A proline in one of the target's strands lies in the middle of this site, with an aromatic loop on one side and an arginine and a glutamate on the other. The target is a DUF1883 domain-containing protein from an unclassified Lysinibacillus, and the binder is a nanobody. Every structure and binding effect here is a computed best guess, and none has been measured.

Target sequence: MQFLHKRMFLREGQRVRVTLNRPANVKFMSDSNFSNYRNGRKHSYFYGQVINNTVIIPASSTGMWNITIDLGLAGGSIRHSIEII

Starting nanobody: DVQLQASGGGSVQAGGSLRLSCVASQNILRFAWMGWYRQVPGSQRERVALIGNNIIEYAGSVEGRFTISRDNAKNSIYLQMNNLKPEDSAVYYCRAAGAGDYWGQGTQVTVSS

Co-folded model of the target and the binder:
């Protein structure tokens, strides 16, 4: 498992700010899609682009959301923060 | 400053079809997702359909009848509405969400029995 993960409750329209010290893939997904993701199955997600070390992703519905951060094939470590704003 | 212009509403008999359009004043690839919402007077807006780069979602009440799509070259999203029912009558709004959260002014859909 080469990813960081945080599960949090969000209300529709709440935004999450992810700050990174290097480029990474940031995905935002439901519980069922996260289960598929971690088990190597087809899954759906909202994809963020890192701009100026920050990705902002608004929740599309109220409920539990899963944020994953992975480096793909790059490897190494990453410093990050995840904040509800 | 992002502006969203919704159009394509109108009056139609039950069983008919309409296609809604929403044009953004900026490149739509910058948003995390866009979507269609609808509202009947006196009720809160309800989500109808959402589209992101890697996801499409529908409300259960419209799944199989409505199709959301995106044309990046035209900075537009669409909602193809088939087999319309009187309960689909509402003002339809498009929304674009990312670092900011933007709404169009809406377009009226009226379905007669």
């Amino acid at each position: 498992m080469q990813f960081l993960h945080k599960r949090m409750f969000l209300r529709e329209g709440q935004r999450v700010r992810v700050t990174l010290n290097r480029p990474a893939n940031v995905k935002f997904m439901s519980d069922s899609n996260f289960s598929n993701y971690r088990n190597g199955r087809k899954h759906s997600y909202f994809y963020g682009q890192v701009i100026n070390n920050t990705v902002i992703i608004p929740a599309s519905s109220t409920g539990m959301w899963n944020i994953t951060i992975d480096l793909g094939l790059a490897g190494g470590s990453i410093r990050h923060s995840i904040e509800i704003i | 400053d992002v502006q969203l212009q919704a159009s394509g509403g109108g009056s139609v008999q039950a069983g008919g079809s309409l296609r809604l359009s929403c044009v953004a004043s900026q490149n739509i690839l910058r948003f995390a997702w866009m979507g269609w919402y609808r509202q009947v007077p006196g009720s809160q807006r309800e989500r109808v359909a959402l589209i992101g780069n890697n996801i499409i979602e529908y409300a259960g009440s419209v799944e199989g009848r409505f199709t959301i799509s995106r044309d990046n070259a035209k900075n537009s999203i669409y909602l193809q509405m088939n087999n319309l029912k009187p309960e689909d009558s509402a003002v339809y709004y498009c929304r674009a969400a990312g670092a900011g959260d933007y709404w169009g002014q809406g377009t009226q859909v009226t379905v007669s029995s």

Numbering runs sequentially along each chain, with no antibody scheme. The nanobody initially covers that proline, P58, with A32, W33 and A97. Its CDR2 lies along the target's S44, Y45 and F46, and its CDR3 reaches E12 and R15. Mutations are always in the nanobody.

## Mutant 1: G98Y

G98 in CDR3 only grazes the target's R15, I56 and P58. Owing to G98Y, the complex is predicted to weaken. The tyrosine hydrogen bonds to R15 through its backbone, but its ring finds no steady partner. Glycine may supply a close fit or a backbone shape that a large residue cannot. The starting design remains the current lead.

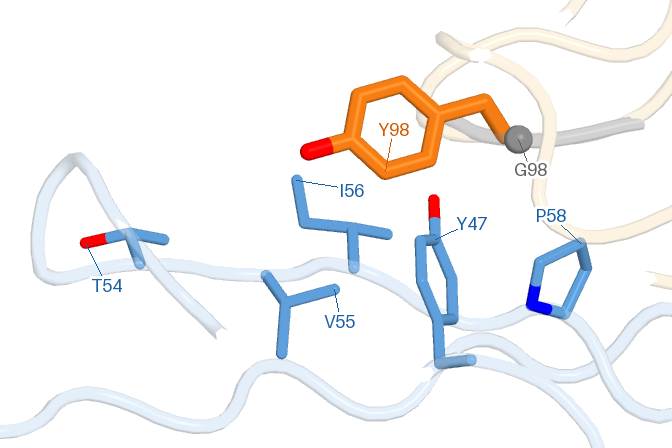
G98Y near the target's I56 and P58, with the old side chain gray, the new one orange and target residues blue. Throughout, dashed lines are the polar contacts of just the one model drawn; the text counts only contacts that most of the models share.

## Mutant 2: L50H

L50 in CDR2 makes faint contact with the target's S60. L50H appears detrimental to predicted binding. Histidine rests against S60, and the nanobody's E57 gains a hydrogen bond to the same serine, so the contacts don't explain the loss. L50 stays.

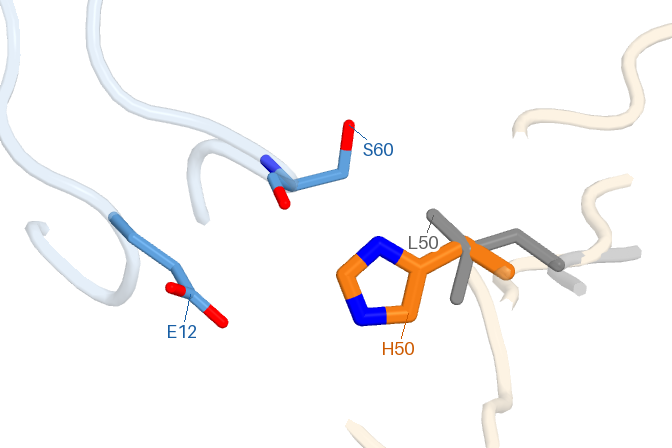
L50H with the target's E12 and S60.

## Mutant 3: R30S+W33Y+A97M

In CDR1, R30 has no steady partner, while W33 lies against the target's F46, P58 and S60 and hydrogen bonds to the P58 backbone. A97 in CDR3 also touches P58. Modelled binding after these mutations is worse than that of the current lead.

Y33 keeps the same packing but bonds to the target's A59 backbone instead. M97 still touches P58, and S30 remains unengaged. No single mutation can be blamed, and all are dropped.

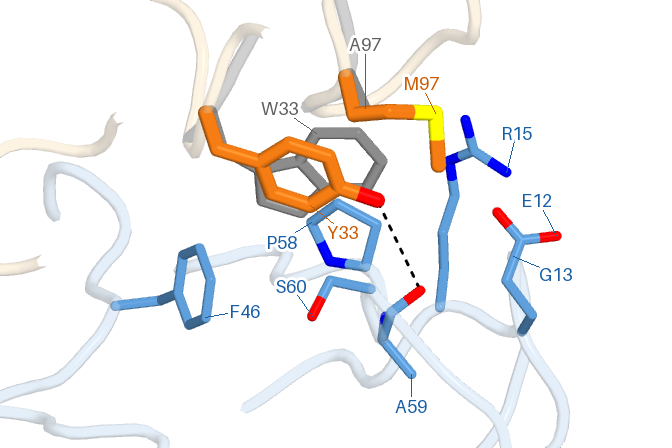
W33Y and A97M around the target's F46, P58, A59 and S60.

## Mutant 4: N53Q+N54H+A99W

In CDR2, N53 has no lasting contact, and N54 touches and hydrogen bonds to the target's Y45. A99 in CDR3 offers a backbone hydrogen bond to R15. Predicted binding strength for this variant is higher than for the current lead.

Q53 hydrogen bonds to the target's Y47. H54 keeps a bond to Y45, adds a backbone-to-backbone one, and lies against both tyrosines. W99 retains the R15 bond and spreads over I51, T54 and I56. Histidine combines a flat ring with polar atoms, a plausible match for tyrosines, while tryptophan can cover nonpolar surface beyond alanine's reach. The credit can't be divided, and all three mutations go into the new current lead.

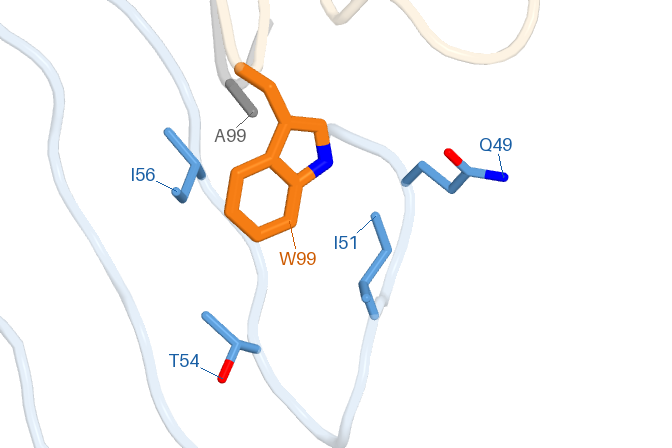
A99W beside the target's Q49, I51, T54 and I56.

## Mutant 5: R95Y

R95 in CDR3 forms a salt bridge with the target's E12. If the nanobody undergoes R95Y, its complex is expected to form about as readily.

Y95 merely brushes R15, and W33 loses its bond to the P58 backbone. Meanwhile, the nanobody's D101 gains a salt bridge to R15 and its R47 settles against S60. These gains may offset the losses, or the E12 bridge may be worth little. The current lead keeps R95.

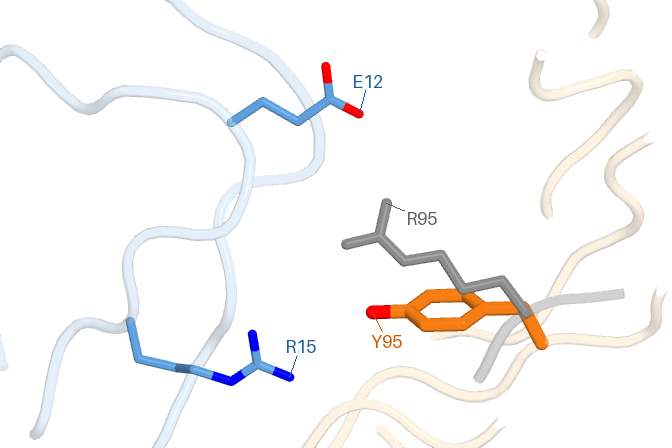
R95Y with the target's E12 and R15.

## Mutant 6: W33F+Q53N+H54N

W33 covers the target's F46, P58 and S60 and bonds to the P58 backbone. Q53 and H54, which revert to asparagine here, engage Y45 and Y47. Owing to these mutations, the modelled complex weakens.

F33 preserves the packing without the hydrogen bond. N53 hardly reaches Y47, N54 touches Y45 without bonding to it, and W99 loses contact with I51. A looser hold on the tyrosines could be responsible, though this mutant alone can't separate that from W33F. The combination is discarded.

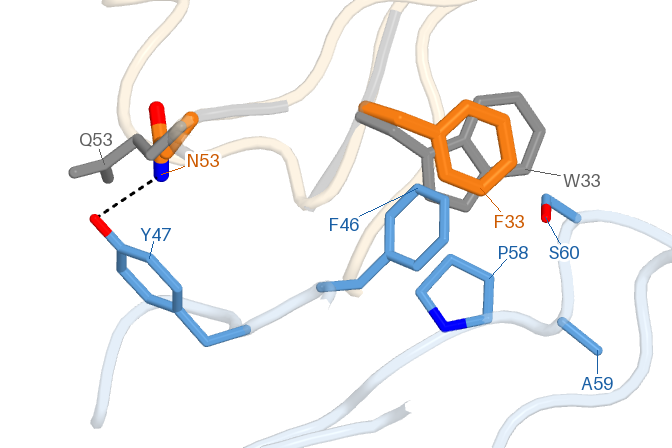
W33F and Q53N with the target's F46, Y47, P58 and S60.

## Mutant 7: H54T+G98V+G100E

H54 holds the target's Y45 and Y47. In CDR3, G98 skims R15, I56 and P58, and G100 skims R15. The combination appears severely detrimental to predicted binding.

The mutant cannot be placed reliably on the target, so there are no new contacts to read. Losing the histidine ring or restricting the loop by replacing its glycines could each hurt. None of it is kept.

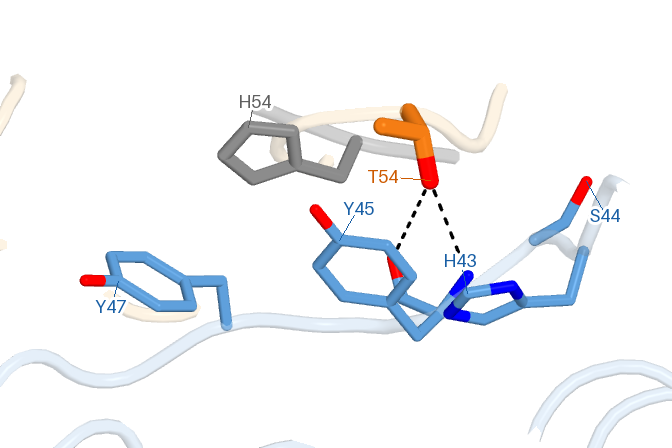
H54T near the target's S44, Y45 and Y47.

## Mutant 8: H54L+I55L+W99F

H54 and I55 together cover the target's loop from S44 to Y47, while W99 covers I51, T54 and I56. Computed binding after these mutations is far worse than that of the current lead.

No dependable binding geometry emerges. Leucine lacks histidine's polar ring and isoleucine's shape, and phenylalanine covers less than tryptophan, but their separate effects are unknown. The current lead stands.

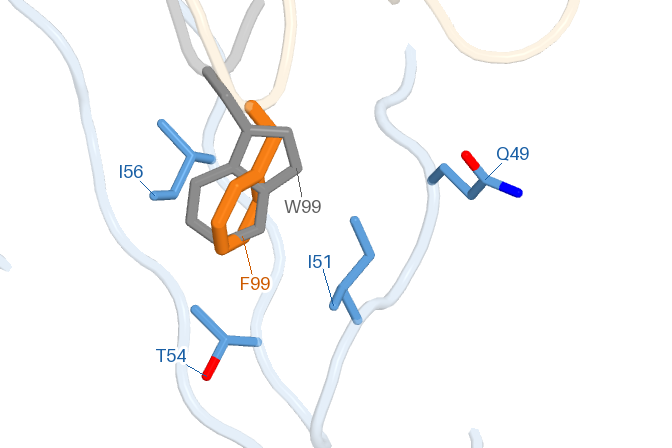
W99F beside the target's I51, T54 and I56.

## Mutant 9: D101W

D101 in CDR3 has only a glancing contact with the target's R15. Predicted binding strength for D101W is lower than for the current lead. Tryptophan touches G13 and P58 and hydrogen bonds to the G13 backbone, so the new contacts don't account for the result. Removing a negative charge near R15 is one possible cost. D101 stays.

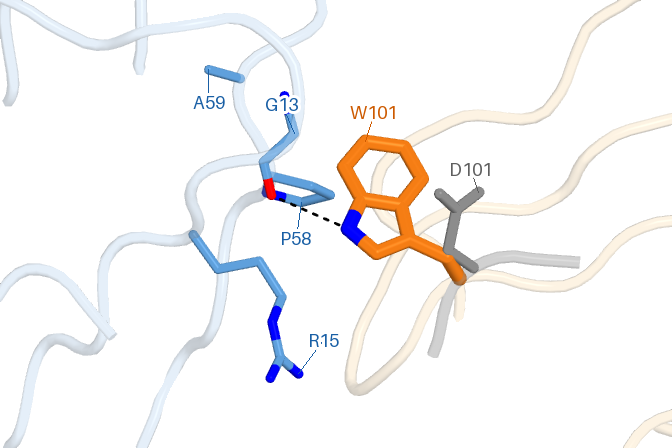
D101W with the target's G13, R15 and P58.

## Mutant 10: I55F

I55 in CDR2 nestles against the target's S44, Y45 and F46. If the nanobody undergoes I55F, its complex is expected to form much less readily. Phenylalanine retains S44 and F46 but loses Y45. A rigid ring probably fits this stretch less well than a compact, branched side chain, so isoleucine remains.

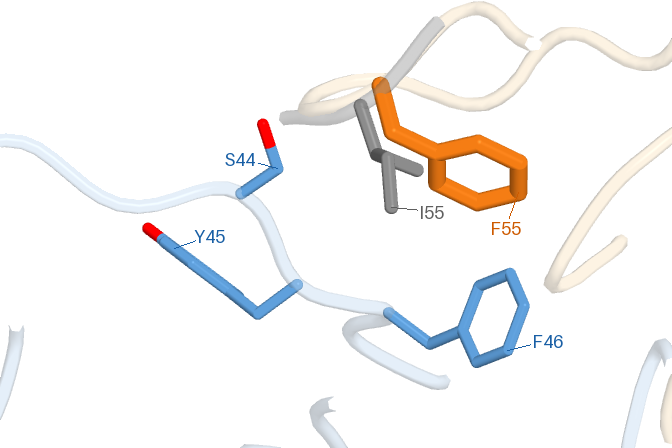
I55F against the target's S44, Y45 and F46.

## Mutant 11: W33Y+A97S+G98L

W33 and A97 both press on the target's P58, with W33 also reaching F46 and S60. G98 sits lightly by R15, I56 and P58. Owing to these mutations, the complex is predicted to weaken sharply.

Its arrangement is too uncertain to assign contacts. The mutations add hydroxyl groups and bulk around a nonpolar proline, and either might be costly. All are dropped.

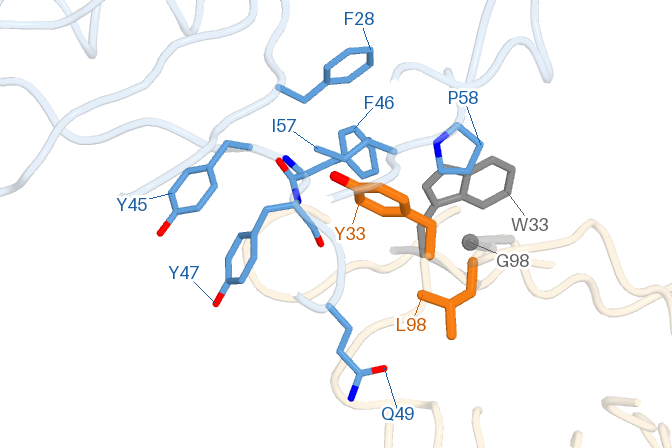
W33Y and G98L laid onto the earlier design's pose, near the target's F46, Y47, I57 and P58.

## Mutant 12: A32H

In the current lead, A32 in CDR1 lightly touches the target's F46, Y47, G48, I57 and P58. A32H appears highly detrimental to modelled binding, and no trustworthy placement is found. So many light contacts around a methyl group suggest a tight space with little room for a ring. A32 is retained.

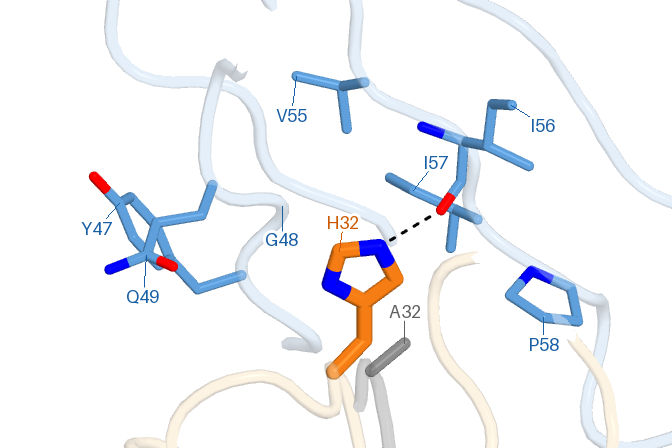
A32H among the target's Y47, G48, I57 and P58.

## Mutant 13: I55L

This mutation changes the branching of I55, which contacts the target's S44, Y45 and F46, without changing its size. Predicted binding after I55L is worse than that of the current lead.

Leucine touches the same residues, so the contacts alone give no reason. Taken with the larger loss for phenylalanine, the result suggests that shape matters as well as hydrophobicity. Isoleucine also branches closer to the backbone, which may steady the loop, and it stays.

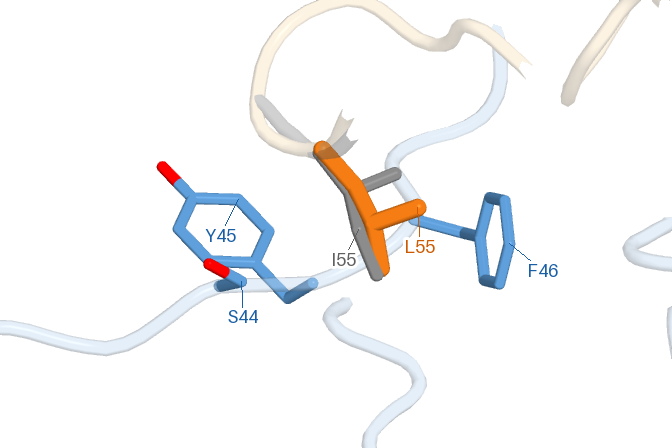
I55L against the target's S44, Y45 and F46.

## Mutant 14: G98L

G98, with its faint contacts to the target's R15, I56 and P58, now becomes leucine with no other change. Computed binding strength for G98L is far lower than for the current lead.

Leucine makes the same marginal contacts and gains nothing. Since tyrosine also lost ground here, the loop may depend on glycine's backbone freedom or lack of bulk. This mutation could be enough to explain mutant 11, and G98 stays.

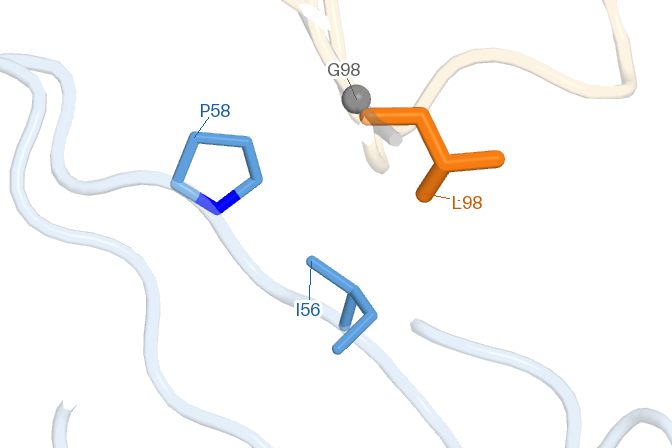
G98L near the target's I56 and P58.

## Mutant 15: R30S+A32W+G98V

In the current lead, R30 rests on the target's Q49, while A32 and G98 both lie close to P58. If the nanobody undergoes these mutations, its complex is expected to form far less readily.

The mutant has no convincing position on the target. Enlarging either 32 or 98 has already been costly, so crowding is plausible, and the effect of R30S is unresolved. Nothing carries forward.

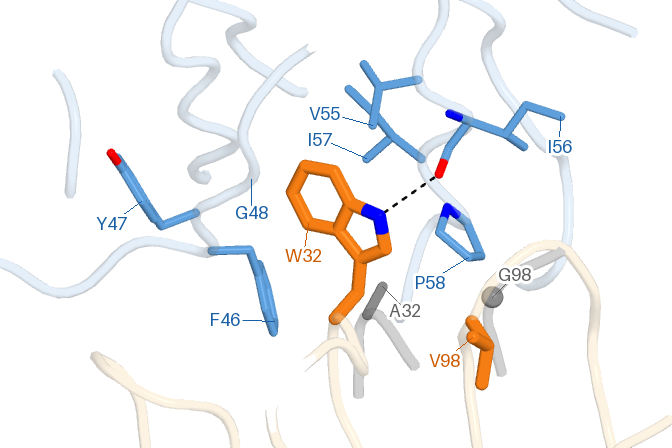
A32W and G98V around the target's F46, Y47, I56 and P58.

## Mutant 16: W33F

W33 lies across the target's F46, P58 and S60, with a hydrogen bond to the P58 backbone. Owing to W33F, the complex is predicted to strengthen.

Phenylalanine keeps the packing, but the hydrogen bond goes, as does the salt bridge from the nanobody's R95 to E12. The contacts don't explain the gain, though a smaller, wholly nonpolar ring may sit better between F46 and P58. The result also points to the CDR2 reversions as the likely cost in mutant 6. W33F joins the current lead.

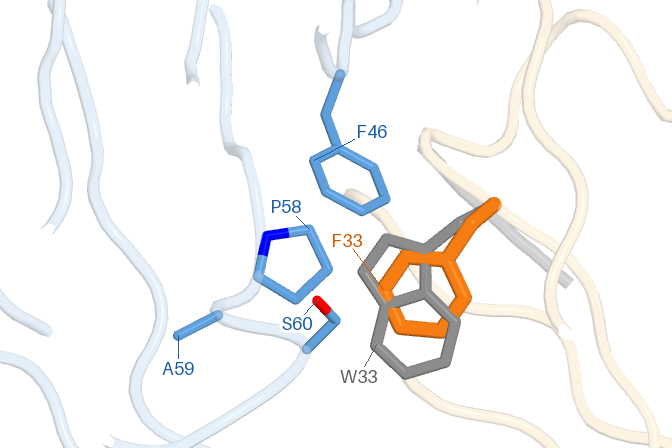
W33F with the target's F46, P58, A59 and S60.

## The final design

The best design overall carries W33F+N53Q+N54H+A99W. Its predicted binding is far better than the starting nanobody's, with moderate confidence in the modelled interface.

Final nanobody: DVQLQASGGGSVQAGGSLRLSCVASQNILRFAFMGWYRQVPGSQRERVALIGQHIIEYAGSVEGRFTISRDNAKNSIYLQMNNLKPEDSAVYYCRAAGWGDYWGQGTQVTVSS

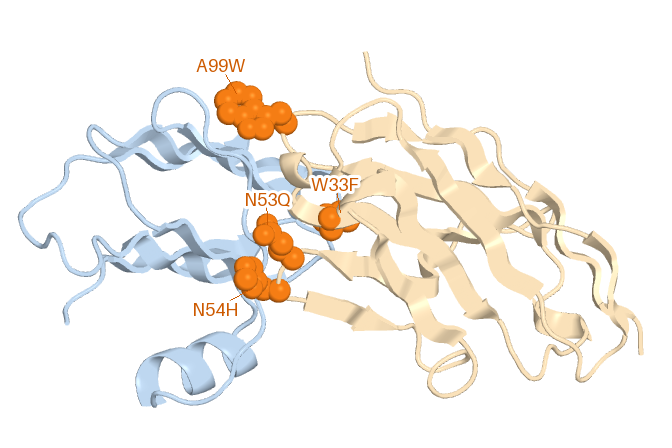
The whole final complex, with the target pale blue, the nanobody pale orange and side chains that differ from the start as orange spheres.

## What this target wants

Around the target's P58, the predictions favor close, nonpolar packing, with phenylalanine at nanobody position 33, alanines at 32 and 97, and glycine at 98. Along the target's S44 to Y47 loop, they favor a ring that can hydrogen bond at 54, namely histidine, and isoleucine at 55. Tryptophan at 99 covers the target's I51, T54 and I56, and in the final model it hydrogen bonds to the Q49 backbone. H54 and W99 were only introduced together with Q53, which has no steady contact in that model, so their individual worth is uncertain.

At the edges, the nanobody's R30 touches Q49 and its framework R47 bonds to the S60 backbone. The salt bridge to E12 and the hydrogen bond to the P58 backbone both look dispensable.

The predictions argue against bulk at 32 or 98 and against leucine or phenylalanine at 55. They also disfavor histidine at 50 and tryptophan at 101, even though both add contacts.